Biochemist: The target is a PqqD family protein from unclassified Caldilineaceae, possibly just one domain of it: MASKPKIHLATRVQQSPNPIATSPVDEDLMMFSQERNSYFALKGPARAIWERIAQPIVVEQLCEELTAEFDDVDIDECQRDVIAFLTELQDEGLIRLID

The starting binder is a nanobody, numbered sequentially along its chain: QVQLVESGGGSVQAGGSLRLSCAASGSVDEGAVLGWFRQAPGKEREGVAALARFFRSTYYANSVKGRFTVSLDNAKNTVYLQMNSLKPEDTALYYCAASDSFFGDAFDAEQYKYWGQGTQVTVSA

Modelled complex:
């Protein structure tokens, strides 16, 4: 099996085209993980990331948009945390990298 | 690997306040969600508050919402639980916990891989 490519600032990402069950509950987005056979919640910035990657977007641009939405977020911290979050979404098969 | 050490527990009268601290060491990138749990004698361990390190999104059990505040000092790698307006039913052993995953119920203890040893909070009437 080939290892998954690492995500970095120049990477373009998008939600996987495979169907996934989601449901809004109050401020949260509930998602079903088939691998874990369980639900998990995306709150605040995590939900904002998920919604913004419905269309292809470069990670650096995604981070710029998030820092514009959240006034107290340092860009370097944002980039590190976004990359970590996207990497976990990749490990769960929830996103894909776009050439 | 993440190692967690709680402090700040003690005894207070109802209506009082305490601030718990949880110092984390080791690889901080493995602590994606930081949570506070508590266990009263004879009861199951329950989630109290959690903070997703990612943008510091916070989560609270209904029984503590408005009274407790979770926060993170990234420079010190320390998560805090500020507990105000304490009640006798808040008496419990309080644990700090860390998960390396953003997924799952923040109050499901099985989602957390790393646990502190606990600090006792006792609230007298």
């Amino acid at each position: 099996m080939a290892s998954k490519p690492k995500i970095h600032l120049a990477t373009r990402v998008q939600q996987s085209p495979n169907p996934i069950a989601t449901s809004p509950v109050d401020e949260d987005l509930m998602m079903f993980s088939q691998e874990r056979n369980s639900y998990f919640a995306l709150k605040g910035p995590a939900r904002a990331i998920w919604e913004r990657i419905a269309q292809p977007i470069v990670v650096e641009q995604l981070c710029e948009e998030l820092t514009a939405e959240f006034d107290d977020v340092d860009i370097d911290e944002c980039q590190r945390d976004v990359i970590a979050f996207l990497t976990e979404l990749q490990d769960e098969g929830l996103i894909r990298l776009i050439d | 690997q993440v190692q967690l050490v709680e402090s700040g527990g003690g005894s207070v009268q109802a209506g009082g306040s305490l601030r718990l601290s949880c110092a984390a060491s080791g690889s901080v990138d493995e602590g994606a969600v930081l949570g506070w749990f508590r266990q009263a004698p004879g009861k199951e361990r329950e989630g109290v508050a959690a903070l997703a390190r990612f943008f510091r999104s916070t989560y609270y059990a209904n029984s503590v919402k408005g009274r407790f505040t979770v926060s993170l000092d990234n420079a010190k790698n320390t998560v805090y639980l500020q507990m105000n307006s304490l009640k006798p039913e808040d008496t419990a052993l309080y644990y700090c916990a860390a998960s390396d995953s953003f997924f799952g119920d923040a109050f499901d203890a099985e989602q957390y891989k790393y646990w502190g040893q606990g600090t006792q909070v006792t609230v007298s009437a």

Where is the site?

Structural biologist: It is mostly helical, including target P45, A46, I49 and an acidic, partly hydrophobic stretch from E77 to E92, bordered by the S38 to A41 strand and nearby loops. All structures and binding outcomes here are computer predictions rather than measurements.

Biochemist: Tell me whether G104V, in the binder's CDR3, affects binding.

Structural biologist: It doesn't appear to in the prediction. Neither version settles into a reliable pose, so there are no contacts to compare. The starting design remains the parent sequence, the best so far.

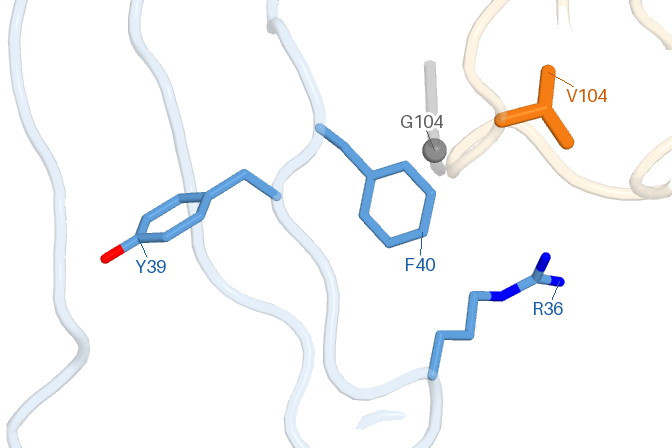
G104V near target R36, Y39 and F40, with the old side chain gray, the new one orange and target residues blue. Dashes in these pictures mark polar contacts in a single prediction; the text follows the consensus of the predictions, so the two can differ.

Biochemist: How does binding shift, if at all, with A32R/F54L, in CDR1 and CDR2?

Structural biologist: Predicted binding shifts sharply upward, and a credible pose emerges. Binder R32 forms a salt bridge with target E88, while L54 nestles against target A46, I49, D81 and F85. Charge pairing and hydrophobic burial could both help, and this trial cannot separate them. Both substitutions enter the parent sequence.

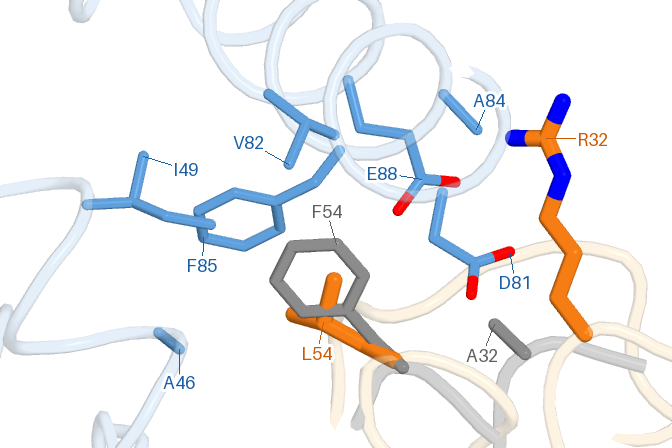
A32R/F54L with target A46, I49, D81, F85 and E88.

Biochemist: Is binding gained or reduced with L54W?

Structural biologist: Greatly reduced, by prediction. Leucine's fit against target A46, I49, D81 and F85 gives way to an uncertain pose. The indole is probably too bulky for that space, so leucine stays.

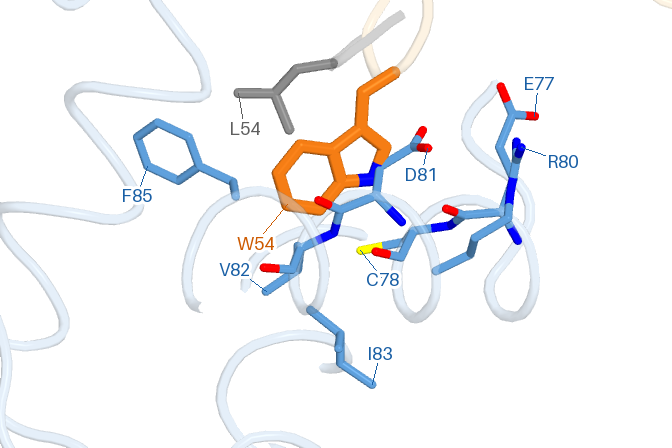
L54W laid onto the earlier pose, near target D81, V82 and F85.

Biochemist: Is S101G/F102L, in CDR3, worse at binding than the parent sequence?

Structural biologist: Yes, it is predicted to be far worse, with no dependable pose. In the parent, binder S101 hydrogen-bonds to target R36 and E88, and F102 lies against A84, F85 and E88, bonding to E88 through its backbone. Losing the hydroxyl, the ring or both could be responsible. Neither substitution is kept.

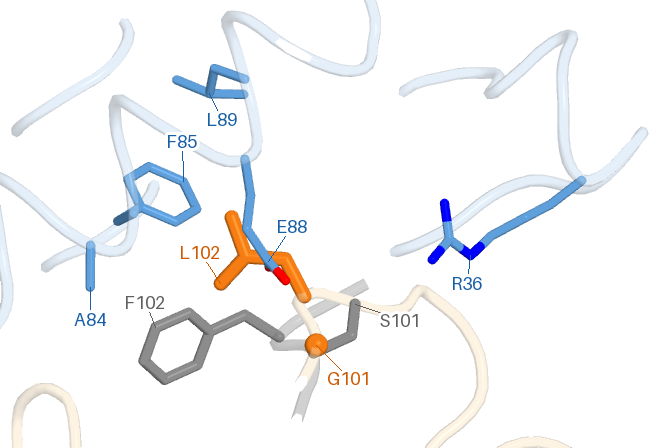
S101G/F102L laid onto the earlier pose, near target R36, A84, F85 and E88.

Biochemist: Does the neighboring F103L affect binding?

Structural biologist: It seems to: predicted binding improves. Leucine keeps phenylalanine's contacts with target F40, F85, E88, L89 and E92, giving up only R36. A smaller, branched side chain may sit more comfortably in this partly hydrophobic patch. L103 joins the parent sequence.

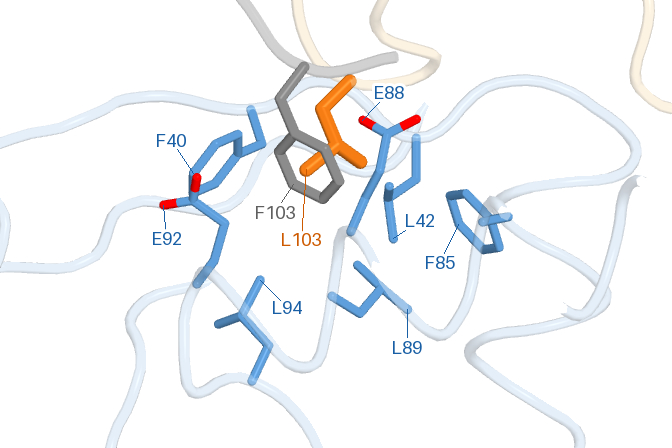
F103L among target F40, F85, E88, L89 and E92.

Biochemist: Which way does binding move with S57G/L103F, in CDR2 and CDR3?

Structural biologist: Steeply downward in the model. Binder position 57 loses its hold on target P45. The restored F103 reaches target R36 and L94 but leaves F85, and binder F55 parts from target V82. The drop exceeds what leucine had gained, suggesting that glycine costs something too. Both are discarded.

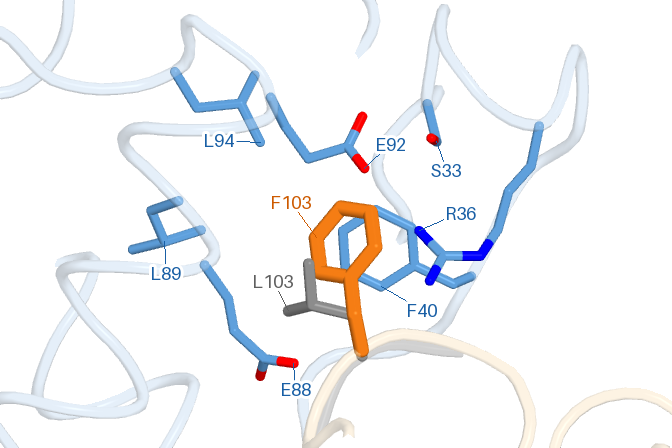
L103F, from the S57G/L103F variant, with target R36, F40, L89 and L94.

Biochemist: Is binding gained or reduced with R32K?

Structural biologist: Neither; the prediction is about unchanged. Lysine keeps the positive charge and makes the same salt bridge to target E88. The parent retains arginine.

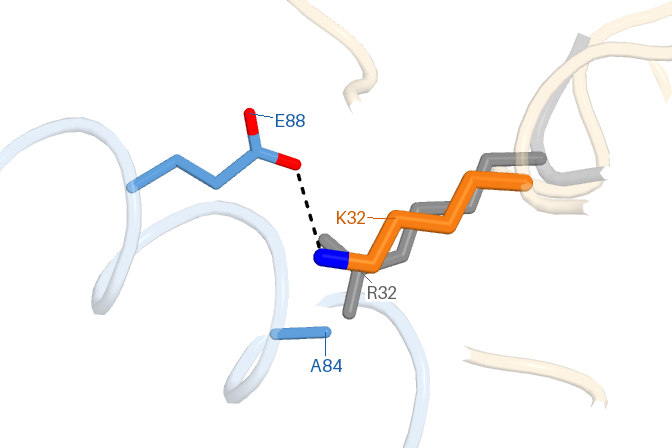
R32K beside target A84 and E88.

Biochemist: Is R32L worse than the parent sequence?

Structural biologist: No, they're predicted to be comparable. Leucine makes no lasting target contact, so the E88 salt bridge disappears. Binder F102 also stops resting against E88, and binder R53 approaches the like-charged target R80. The bridge therefore looks dispensable, perhaps because water competes for exposed charges. R32 nevertheless stays.

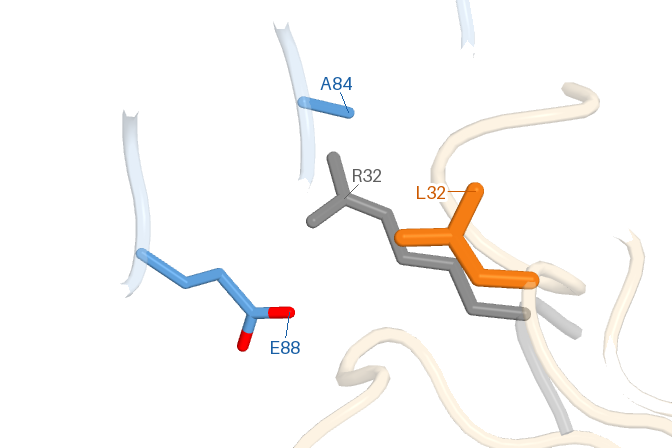
R32L beside target A84 and E88.

Biochemist: Tell me whether Y59F, in CDR2, affects binding.

Structural biologist: Not appreciably, as modelled. Either ring leans on target K43, which suggests the hydroxyl adds little. The parent keeps tyrosine.

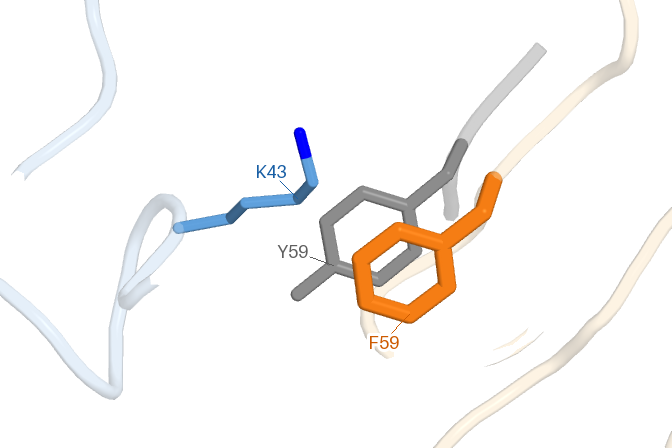
Y59F next to target K43.

Biochemist: How does binding shift, if at all, with R53H/L54V, both in CDR2?

Structural biologist: It is predicted to fall a long way. Binder R53 only grazes target E77 and D81, and histidine grazes just D81. Where L54 fits snugly against target A46, I49, D81, V82 and F85, valine merely brushes A46, I49 and D81. Binder L103 gains a backbone hydrogen bond to target E88, to no avail. Valine may be too short, though losing arginine's charge near acidic residues could also matter. Neither is kept.

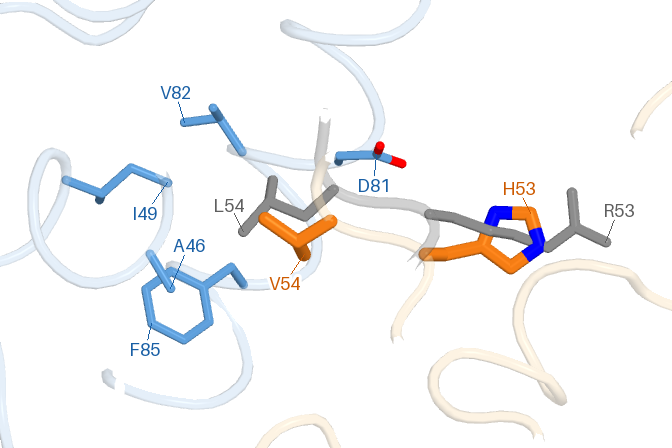
R53H/L54V with target A46, I49, D81, V82 and F85.

Biochemist: Is anything gained or lost with E110G, in CDR3?

Structural biologist: Predicted binding is essentially unchanged. Neither residue engages the target consistently, so the position appears to lie outside the interface. E110 remains.

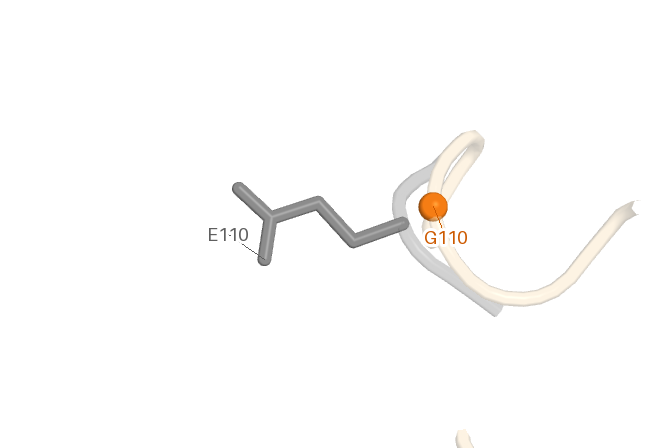
E110G, with no target residue close enough to be drawn.

Biochemist: Does F102K bind worse than the parent sequence?

Structural biologist: Yes, far worse in the prediction. Binder F102 covers target A84, F85 and E88, whereas lysine leaves the nanobody without a convincing pose. Despite the acidic residues nearby, a flexible, charged chain seems a poor replacement for a flat hydrophobic ring. F102 stays.

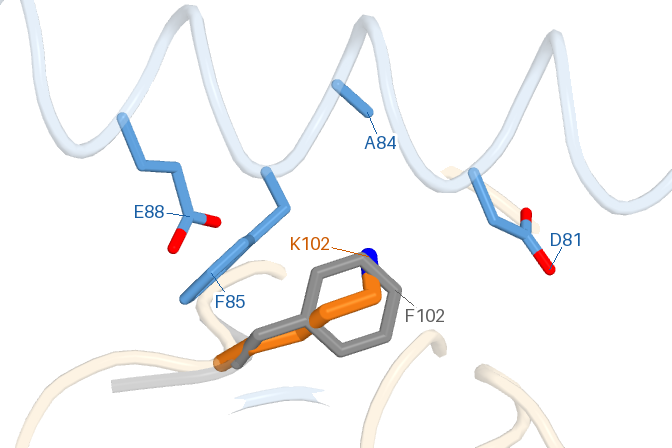
F102K near target D81, A84, F85 and E88.

Biochemist: Does G104I make a difference to binding?

Structural biologist: It seems to: modelled binding improves. Glycine skims target F40 and A41, isoleucine skims Y39 and F40, and binder L54 loses target V82, so the contacts don't explain the gain. Isoleucine might restrain the loop. The earlier valine is a poor comparison, because that design had no settled pose. I104 is carried forward.

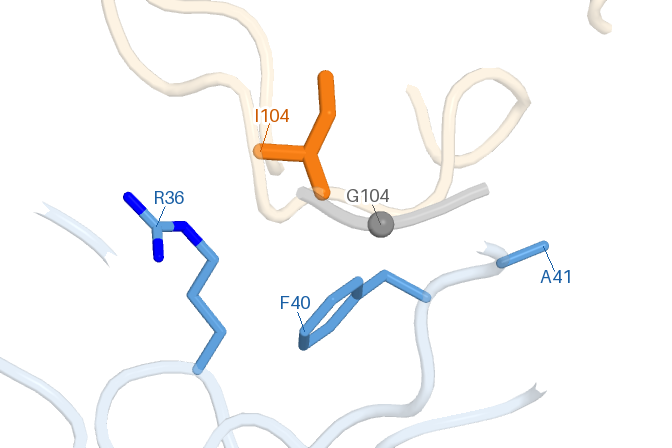
G104I near target R36, F40 and A41.

Biochemist: Can you tell me how binding shifts with S57T?

Structural biologist: Upward, according to the prediction. Serine is only in glancing contact with target P45, while threonine sits firmly against both K43 and P45. Target V82 also trades binder F55 for L54. The extra methyl plausibly fills a small gap, consistent with the poor showing of the glycine-containing variant. T57 enters the parent sequence.

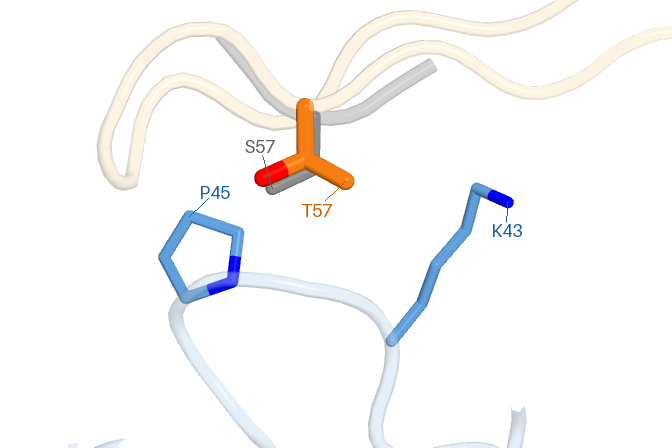
S57T with target K43 and P45.

Biochemist: Is binding gained or reduced with F102L/I104V?

Structural biologist: Reduced, in the model. Binder L102 keeps target F85 and the backbone bond to E88, but no longer lies against E88. Valine brushes only target R36 and F40, where isoleucine also reaches Y39 and A41. Elsewhere, binder F55 takes V82 back from L54 and gains a backbone bond to target D81, and L103 meets target E92. Either smaller side chain could account for the loss, and neither is adopted.

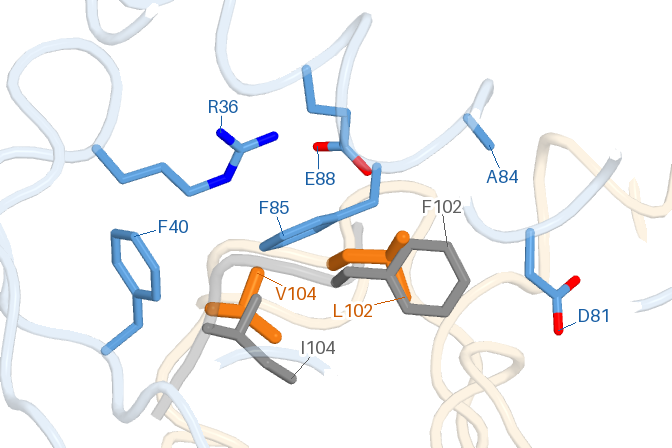
F102L/I104V with target R36, F40, F85 and E88.

Biochemist: Is F55I, in CDR2, worse than the parent sequence?

Structural biologist: No, their predicted binding is similar. Both residues occupy the hydrophobic patch of target P45, L66, F70, V73 and C78, so an aromatic ring seems optional here. New hydrogen bonds from binder N74 to target E77 and binder Q111 to target S38 bring no net benefit. F55 is retained.

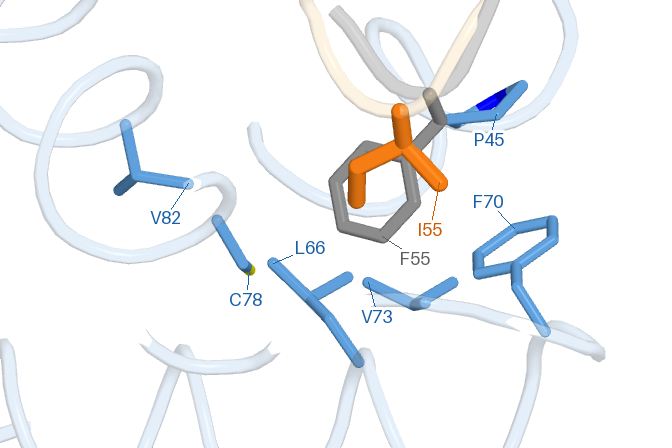
F55I among target P45, L66, F70, V73 and C78.

Biochemist: Tell me whether F102H affects binding.

Structural biologist: It seems to: predicted binding weakens. Histidine keeps target F85 and the backbone bond to E88, but swaps close packing against E88 for another hydrogen bond. Binder T57 loses target P45, while L103 gains target E92 and Q111 bonds to target S38. As with lysine, polarity seems to suit this spot less than phenylalanine's hydrophobic face does. The parent is unchanged.

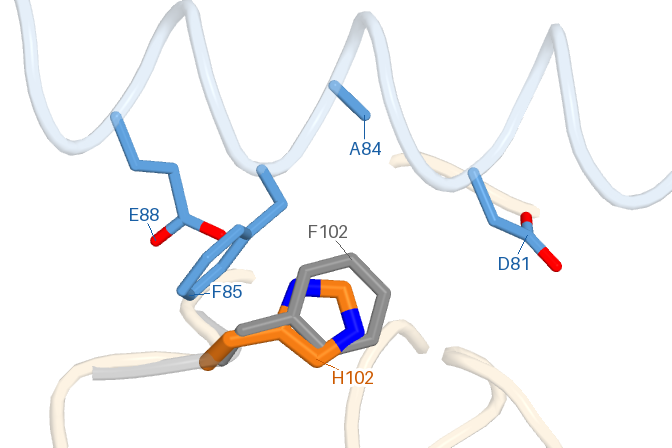
F102H near target D81, A84, F85 and E88.

Biochemist: Which design comes out best overall?

Structural biologist: The one carrying A32R/F54L/S57T/F103L/G104I, which has a confidently modelled interface and is predicted to bind far better than the start: QVQLVESGGGSVQAGGSLRLSCAASGSVDEGRVLGWFRQAPGKEREGVAALARLFRTTYYANSVKGRFTVSLDNAKNTVYLQMNSLKPEDTALYYCAASDSFLIDAFDAEQYKYWGQGTQVTVSA

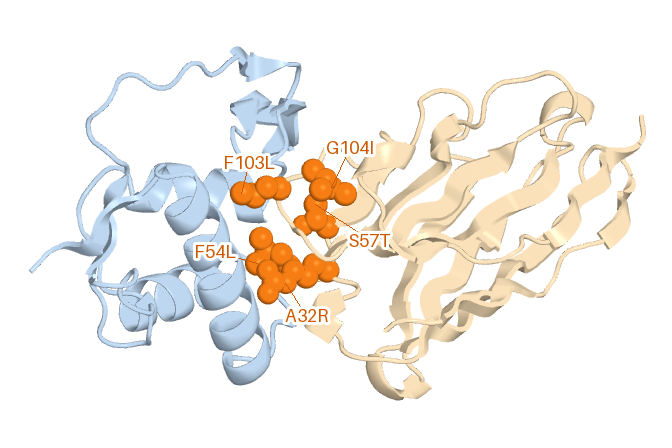
The final complex, with the target pale blue, the binder pale orange and side chains that differ from the start as orange spheres.

Biochemist: What does this target want from a binder?

Structural biologist: The predictions favor well-sized hydrophobic side chains on CDR2 and CDR3. In CDR2, that means leucine at 54 against target A46, I49, V82 and F85, phenylalanine or isoleucine at 55 in the patch around L66 and F70, threonine at 57 against K43 and P45, and either tested ring at 59. In CDR3, they favor phenylalanine at 102 over target F85 and E88, leucine at 103 between F40, F85 and L89, and isoleucine over glycine at 104.

Polar contacts surround this core. Binder S101 bonds to target R36 and E88, and binder R56 pairs with target E77, though neither is tested alone. The salt bridge from binder 32 appears optional.

The predictions argue against tryptophan at 54, lysine or histidine at 102, and a return to phenylalanine at 103. Valine at 54, glycine at 57 or 101, and leucine at 102 are also suspect, but each appears only alongside another substitution.